The starting design was a nanobody of 112 residues, modelled against a largely helical patch on an anti-sigma factor antagonist from Actinoplanes. Every structure and outcome described here was computed rather than measured, with the effect of each mutation judged from how a predicted interface scored. Residues are numbered sequentially along each chain, without an antibody numbering scheme.

Target sequence: MLPAPLWSAQVAAHDHTHTVTITGELDLHGADALRLLLIAELDTGDLSTVIADLADVTFLDSAALGALIRAYQHADDTGRQFLVRNPSRPVQRILEITGVNDILNPPADIKE

Starting nanobody: EVQLVESGGGLVQAGGSLRLSCVASGITISKYFMAWYRQPPGNERDWVATIGGDKKAYADSVKGRFTVSRDNAKNTLYLQMNSLEPEDTATYYCWDLDDDIWGQGTLVTVSS

Here is the predicted structure of the unmutated complex.
């Protein structure tokens, strides 16, 4: 019996950008589901960009980070863009100490 | 099977330069997120630099002195280390973020 998911996601579309707002704790248990969700959004026709909005993410481990990295790579391979935005301070620290913050969440003066 | 083998470590005087290599097999390094970490004696591993796609990121302590790069023909990740300081003394590891695979490490000793 698997425990209930500790996270959820909602998708909103504006022009050619889909924003996936993620809520809760992202860990090994949810990493595959997150990866598949983000790739499915990236494979949607008529878009150029998927943004993962992390404002309500309270926990992120290395497995969940891997899901974000694979989404980025999929976007790069298919001529699209993947970004993360609004990480909480603890989540931003994880992105920084793994060296992916400036790549996945570039500075505010470079908006996409 | 993914394998990473670091080399190029050694003893160098403060102010000197050294280039580390990480030869990869089982992956095409040009498509992957790859990183350098270092573990100073008696301390935990610290992030040094990350390369993903055509983007690079550096820890504040090495920015301007270290450069991460790769040679796709040789499937090799490099870390060019300039203006070395005794505080740079550590075992340096390359890390395949995509597969969570680490190399064996190469020791760099910077003498004052």
């Amino acid at each position: 019996m698997l425990p209930a998911p500790l996270w959820s996601a909602q998708v909103a579309a504006h022009d050619h950008t889909h924003t996936v707002t993620i809520t809760g704790e992202l860990d090994l248990h949810g990493a595959d589901a997150l990866r598949l969700l983000l790739i499915a959004e990236l494979d949607t026709g008529d878009l150029s960009t998927v943004i993962a909005d992390l404002a309500d993410v309270t926990f992120l481990d290395s497995a969940a980070l891997g899901a974000l990295i694979r989404a980025y790579q999929h976007a790069d391979d298919t001529g699209r863009q993947f970004l993360v935005r609004n990480p909480s301070r603890p989540v931003q620290r994880i992105l920084e100490i793994t060296g992916v913050n400036d790549i996945l969440n570039p500075p505010a003066d470079i908006k996409e | 099977e993914v394998q990473l083998v670091e080399s190029g470590g050694g003893l160098v005087q403060a102010g000197g330069s050294l280039r580390l290599s990480c030869v990869a097999s089982g992956i095409t390094i040009s498509k992957y997120f790859m990183a350098w970490y270092r573990q100073p004696p008696g301390n935990e591993r610290d992030w040094v630099a990350t390369i993903g796609g055509d983007k690079k990121a550096y820890a504040d302590s090495v920015k301007g002195r270290f450069t991460v790069s790769r040679d796709n023909a040789k499937n090799t990740l490099y870390l060019q280390m300039n203006s070395l300081e005794p505080e740079d003394t550590a075992t340096y590891y390359c890390w395949d973020l995509d597969d969570d695979i680490w190399g064996q490490g190469t020791l760099v000793t910077v003498s004052s």

In CDR1 of the binder, Phe33 lay against the target's Ile69, Tyr72, Gln73, Val100 and Ile103, while Lys31 formed a salt bridge with Asp77. Framework residue Trp47 covered the target's Ile97, Thr98 and Gly99, and Tyr37 hydrogen-bonded to the backbone of Ile97. In CDR2, Thr50 bonded to the backbone of the target's Thr98 and rested on Gly99, and Lys55 leaned against Ile103. In CDR3, Leu97 met the target's Ile69, Asp98 bonded to Gln73 and, through its backbone, to Arg70, and Asp99 formed a salt bridge with Arg70. This design was the first reference, the running best on which each trial was built and against which it was judged.

The first trial put valine in place of Phe33 and asparagine in place of Leu97, and was predicted to impair binding severely. No reliable pose emerged. Both original side chains had covered the target's Ile69, so shrinking one and making the other polar probably weakened the same hydrophobic patch, though their effects could not be separated.

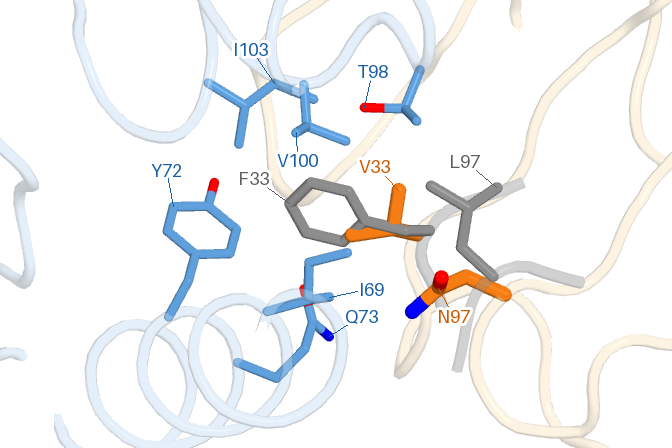
Valine in place of Phe33 and asparagine in place of Leu97 near the target's Ile69 and Tyr72, with old side chains gray, new ones orange and target residues blue. Each close-up shows one of several predicted models, with close polar atoms joined by dashes; the description keeps to bonds found in a majority of the models.

With isoleucine in place of Thr50, arginine in place of Lys55 and leucine in place of Asp98, the second trial was far inferior by the score. The binder could not be placed with confidence. Isoleucine and leucine have no polar side-chain groups, so the likely losses included the hydrogen bonds to the target's Thr98 and Gln73.

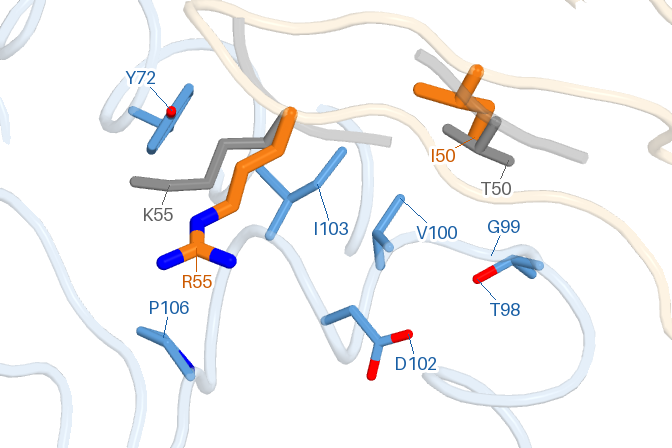
Isoleucine in place of Thr50 and arginine in place of Lys55, with the target's Thr98, Gly99 and Ile103.

Glutamine in place of Ala57, together with glutamate in place of Asp98, was predicted to improve binding in the third trial. In CDR2, alanine had only grazed the target's Gly99 and Asp102, whereas glutamine reached Ile103. Glutamate kept the bonds to Arg70 and Gln73 and added contact with Ile69, and the binder's Trp95 came to rest against Ser62. The longer side chains may have filled gaps at the interface. Both were carried into the new reference.

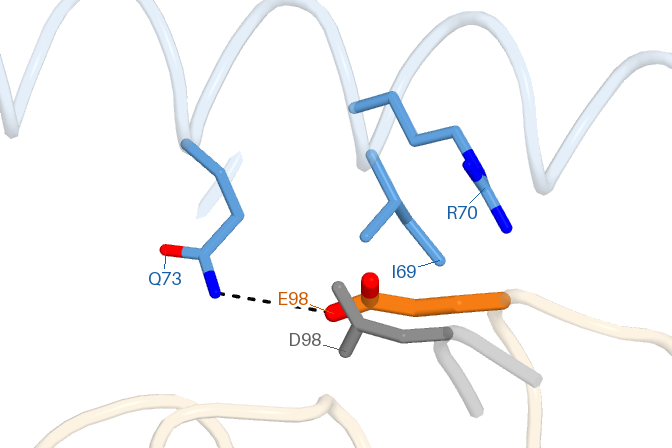
Glutamate in place of Asp98, beside the target's Ile69, Arg70 and Gln73.

The fourth trial introduced phenylalanine in place of Gln57, lysine in place of Glu98 and arginine in place of Asp99, a combination expected to hurt greatly. The model offered no dependable arrangement of the two proteins. Two acidic residues near the target's Arg70 had become basic, plausibly replacing a salt bridge with repulsion, although the bulky ring at position 57 could also have contributed.

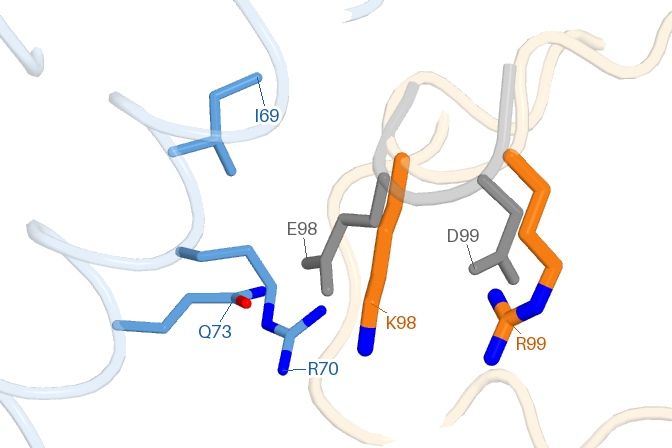
Lysine in place of Glu98 and arginine in place of Asp99, near the target's Arg70 and Gln73.

Serine in place of Thr50 and proline in place of Asp99, in the fifth trial, were predicted to destabilize the complex sharply. The pose became uncertain. Serine keeps a hydroxyl but lacks the methyl group that may help threonine fit against the target's Gly99. Proline cannot form the salt bridge with Arg70 and also restricts the loop backbone. Either could have been responsible.

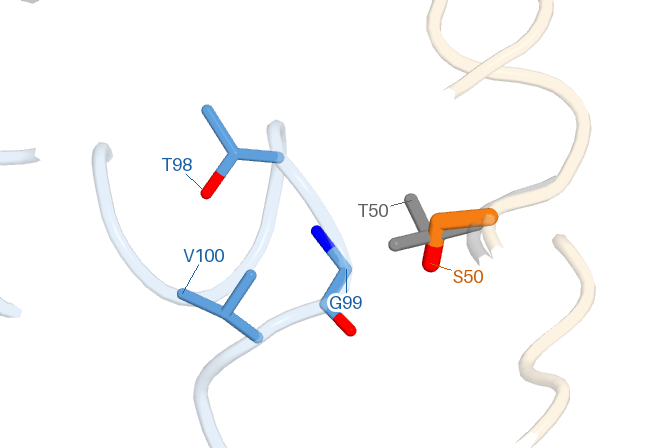
Serine in place of Thr50, laid onto the earlier design's pose beside the target's Thr98, Gly99 and Val100.

The sixth trial tested glutamate in place of Asp100 alone, and scored far below the reference. In the reference, this CDR3 aspartate hydrogen-bonded to the target's Ser62, but the variant had no convincing pose. Since the charge was unchanged, the extra methylene presumably made the side chain too long for the site, although one hydrogen bond hardly explains so large an effect.

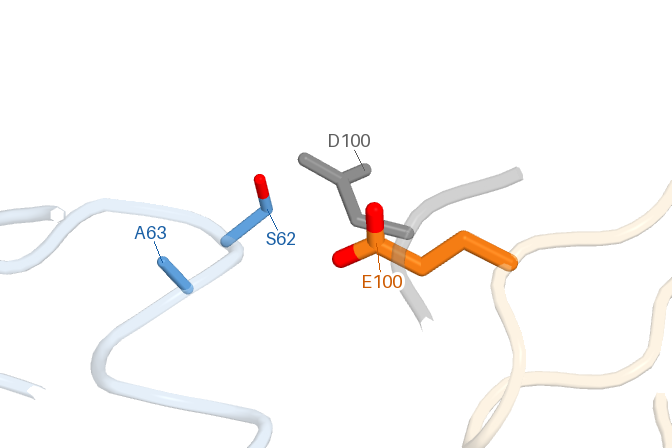
Glutamate in place of Asp100, with the target's Ser62 and Ala63.

A large loss of binding was predicted for the seventh trial, which carried tyrosine in place of Thr50 and asparagine in place of Gln57. No binding mode could be trusted. An aromatic ring may not fit where threonine sat close to the target's backbone, and the shorter asparagine may have fallen short of Ile103.

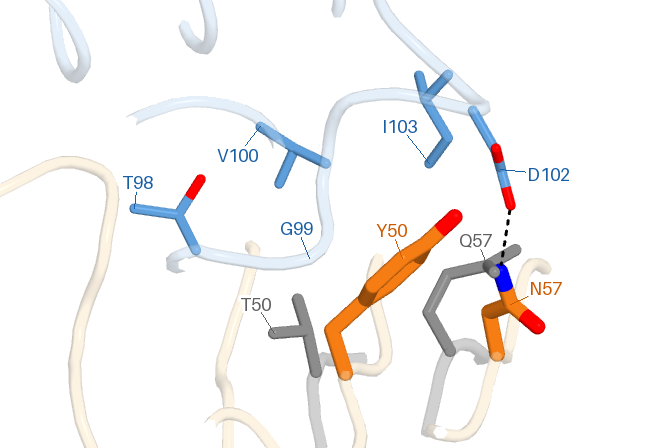
Tyrosine in place of Thr50 and asparagine in place of Gln57, near the target's Thr98, Gly99 and Ile103.

In the eighth trial, phenylalanine in place of both Tyr32 and Leu97 was expected to hurt badly. The interface was left undefined. Tyr32, in CDR1, had only brushed the target's Gln73, while Leu97 lay directly against Ile69. Crowding at position 97 was therefore the likelier cause, suggesting that hydrophobicity was not enough without the appropriate shape.

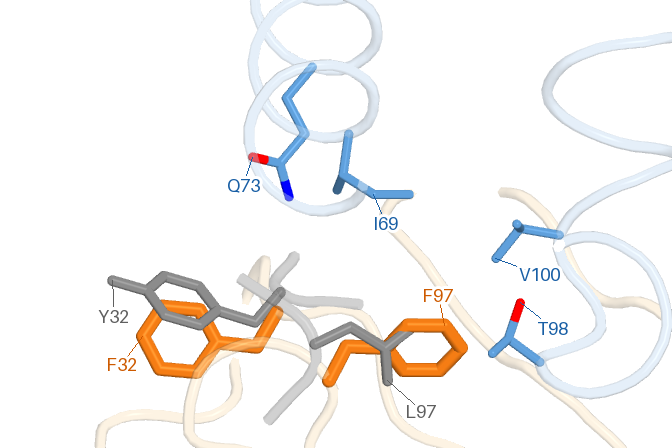
Phenylalanine in place of Tyr32 and of Leu97, with the target's Ile69, Gln73 and Thr98.

The ninth trial combined arginine in place of Lys31, isoleucine in place of Phe33 and glutamate in place of Leu97, and was much inferior by the score. It yielded no credible complex. Arginine could in principle have preserved the salt bridge with the target's Asp77. Losing the aromatic ring and bringing a charge up to Ile69 seemed more damaging, but none of the three was isolated.

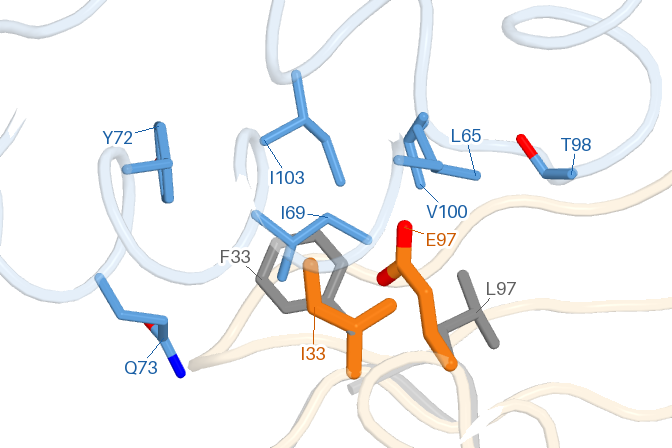
Isoleucine in place of Phe33 and glutamate in place of Leu97, laid onto the earlier design's pose near the target's Ile69, Tyr72 and Val100.

Arginine in place of Lys55, tested by itself in the tenth trial, was predicted to impair binding. Arginine lay against the target's Ile103 just as lysine had, so the contacts did not explain the decline. Because the pose survived, the greater loss in the second trial probably involved that trial's other mutations.

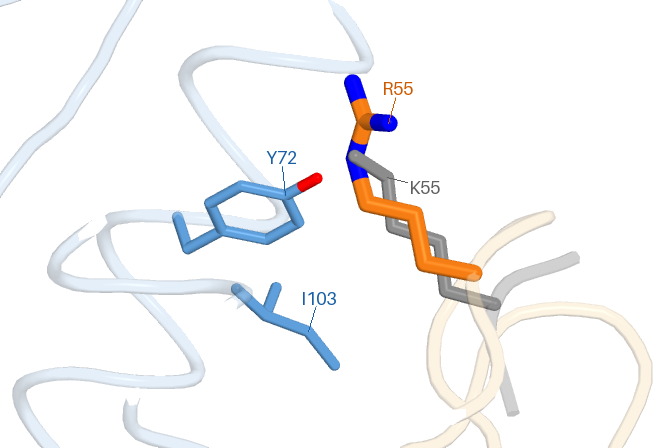
Arginine in place of Lys55, beside the target's Tyr72 and Ile103.

For the eleventh trial, aspartate in place of Glu98 and asparagine in place of Asp100 were predicted to destabilize the complex. Asparagine retained the bond to the target's Ser62. Aspartate still bonded to Gln73 but gave up the contact with Ile69 and the backbone bond to Arg70, and the binder's Lys31 lost its salt bridge with Asp77. These losses together may have accounted for the result.

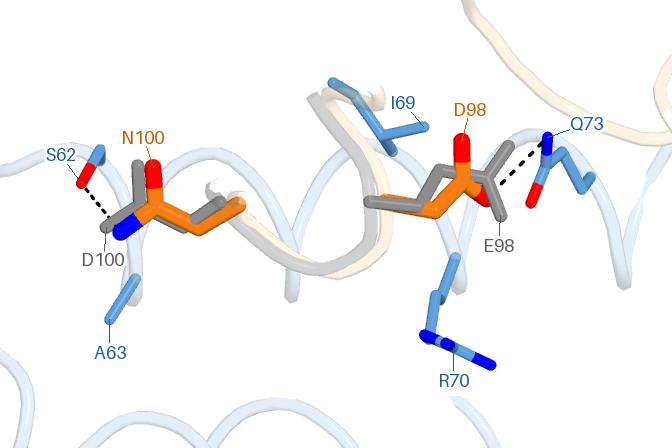
Aspartate in place of Glu98 and asparagine in place of Asp100, with the target's Ser62, Arg70 and Gln73.

The twelfth trial, glutamine in place of Glu98, was superior by the score. Glutamine kept the contact with the target's Ile69 and the backbone bond to Arg70, but no longer bonded to Gln73. The contacts alone did not explain the gain. Glutamate had formed no salt bridge here, so a neutral amide may have been less costly to bury. This variant became the reference.

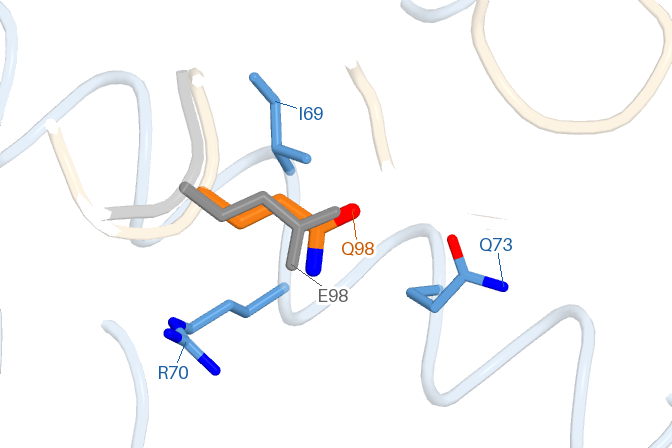
Glutamine in place of Glu98, with the target's Ile69, Arg70 and Gln73.

Arginine in place of Tyr32, asparagine in place of Gln98 and serine in place of Asp100 were together expected to help in the thirteenth trial. Tyrosine had made no consistent contact in the reference, and arginine now sat near the target's Arg70, normally an unfavorable pairing of like charges. Asparagine exchanged the contacts with Ile69 and Arg70 for a hydrogen bond to Gln73, while serine maintained the bond to Ser62. Short, neutral polar groups may have suited positions 98 and 100, but the contacts gave no clear explanation and no single mutation could be credited. All three passed into the reference.

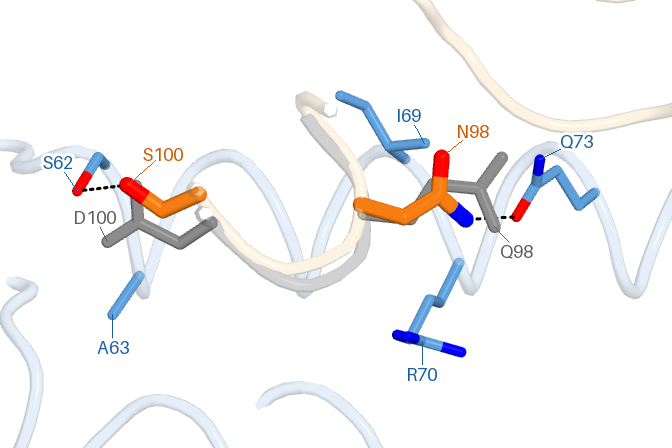
Asparagine in place of Gln98 and serine in place of Asp100, near the target's Ser62, Arg70 and Gln73.

The fourteenth trial placed leucine in place of Lys31 and alanine in place of Arg32, and weaker binding was predicted. Leucine kept a backbone hydrogen bond that lysine had made to the target's Gln73, but could not form the salt bridge with Asp77. Alanine removed the positive charge near Arg70 and only skimmed Gln73. Any relief from repulsion was apparently outweighed, perhaps by the lost salt bridge.

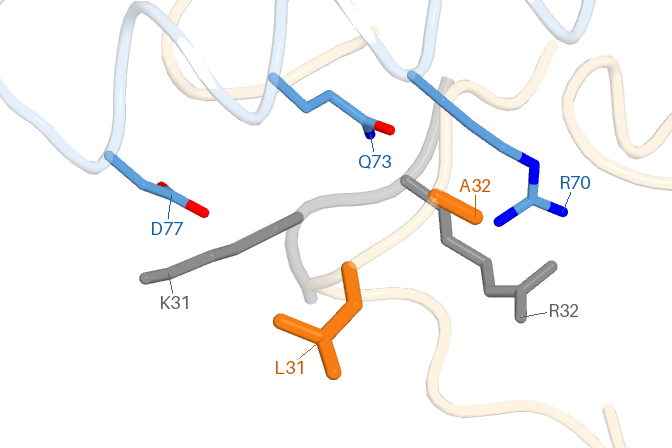
Leucine in place of Lys31 and alanine in place of Arg32, with the target's Arg70, Gln73 and Asp77.

Serine in place of Phe33, the sole mutation of the fifteenth trial, was predicted to destabilize the complex severely. No settled pose remained. In the reference, the ring spanned the target's Ile69, Tyr72, Val100 and Ile103, a hydrophobic surface that a small polar side chain would probably leave uncovered.

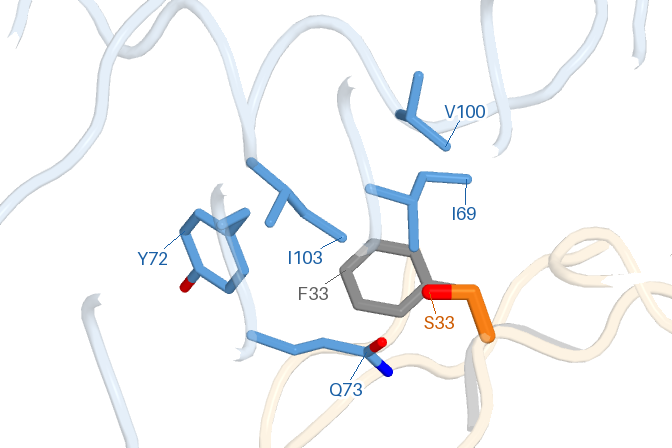
Serine in place of Phe33, laid onto the earlier design's pose among the target's Ile69, Tyr72, Val100 and Ile103.

With leucine in place of Phe33, the sixteenth trial also fell far below the reference by the score. Again the binder could not be positioned reliably. Leucine is hydrophobic, so this result, like those of the variants carrying valine, isoleucine or serine, suggested that the site needed the size and flat shape of the ring.

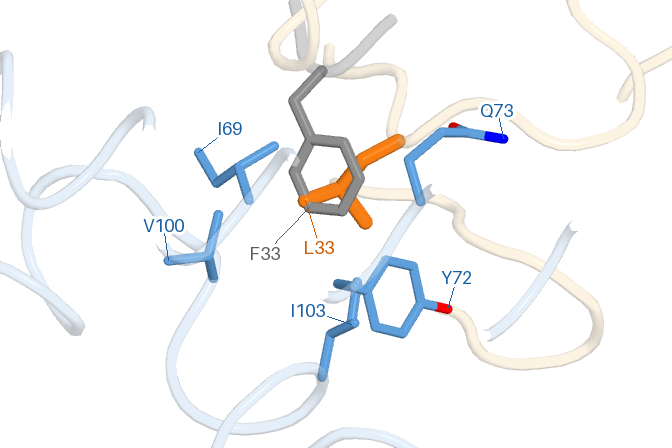
Leucine in place of Phe33, with the target's Ile69, Tyr72, Val100 and Ile103.

In the seventeenth trial, arginine in place of Thr50 was expected to hurt greatly. The model found no secure pose. A long, charged side chain was probably unable to reproduce threonine's close fit against the target's Thr98 and Gly99. Variants containing isoleucine, serine or tyrosine here had fared similarly, though each carried other mutations.

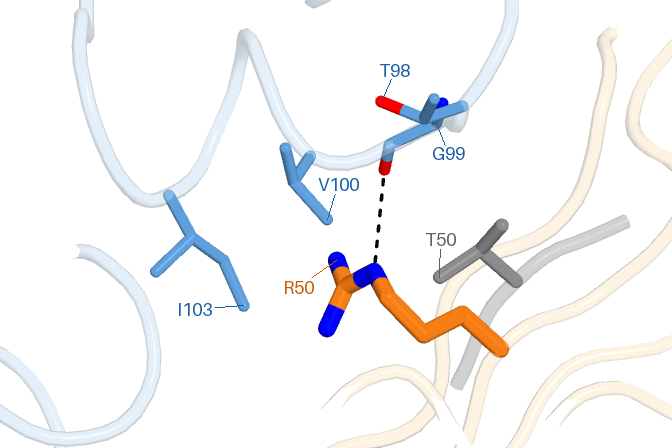
Arginine in place of Thr50, beside the target's Thr98, Gly99 and Val100.

The best design overall was that of the thirteenth trial, which had a confidently modelled interface and was predicted to bind far better than the start. It carried arginine in place of Tyr32, glutamine in place of Ala57, asparagine in place of Asp98 and serine in place of Asp100.

Final nanobody: EVQLVESGGGLVQAGGSLRLSCVASGITISKRFMAWYRQPPGNERDWVATIGGDKKQYADSVKGRFTVSRDNAKNTLYLQMNSLEPEDTATYYCWDLNDSIWGQGTLVTVSS

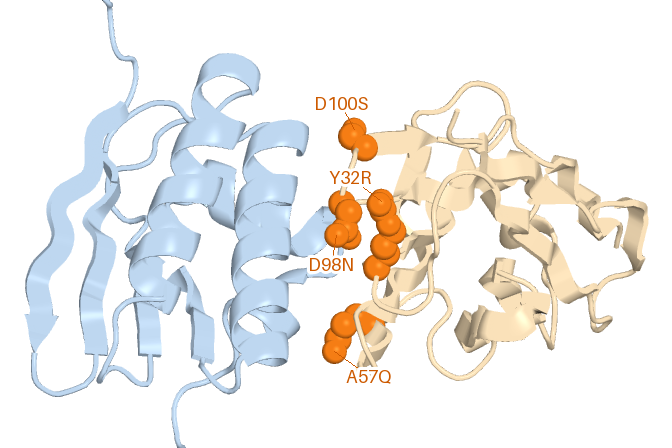
The whole final complex, with the target pale blue, the binder pale orange and the side chains that differ from the start as orange spheres.

Taken together, the predictions favored a binder with phenylalanine at position 33, covering the target's Ile69, Tyr72, Val100 and Ile103, and threonine at position 50, close against the backbone of Thr98 and Gly99. Leucine at position 97 appeared to suit Ile69, although it was only changed alongside other residues. The binder's Tyr37, Trp47 and Trp95 also contributed contacts but were never varied. Around this core, the favored design kept Lys31 paired with the target's Asp77 and Asp99 with Arg70, and set Lys55 and Gln57 against Ile103. The predictions also favored a neutral amide at position 98 and a short hydrogen-bonding side chain at position 100, facing Ser62, while the value of Arg32 remained unresolved. They argued against smaller side chains at position 33, replacing Thr50, arginine at position 55 and glutamate at position 100 and, less directly, against polar or bulkier residues at position 97 and positive charges at positions 98 and 99.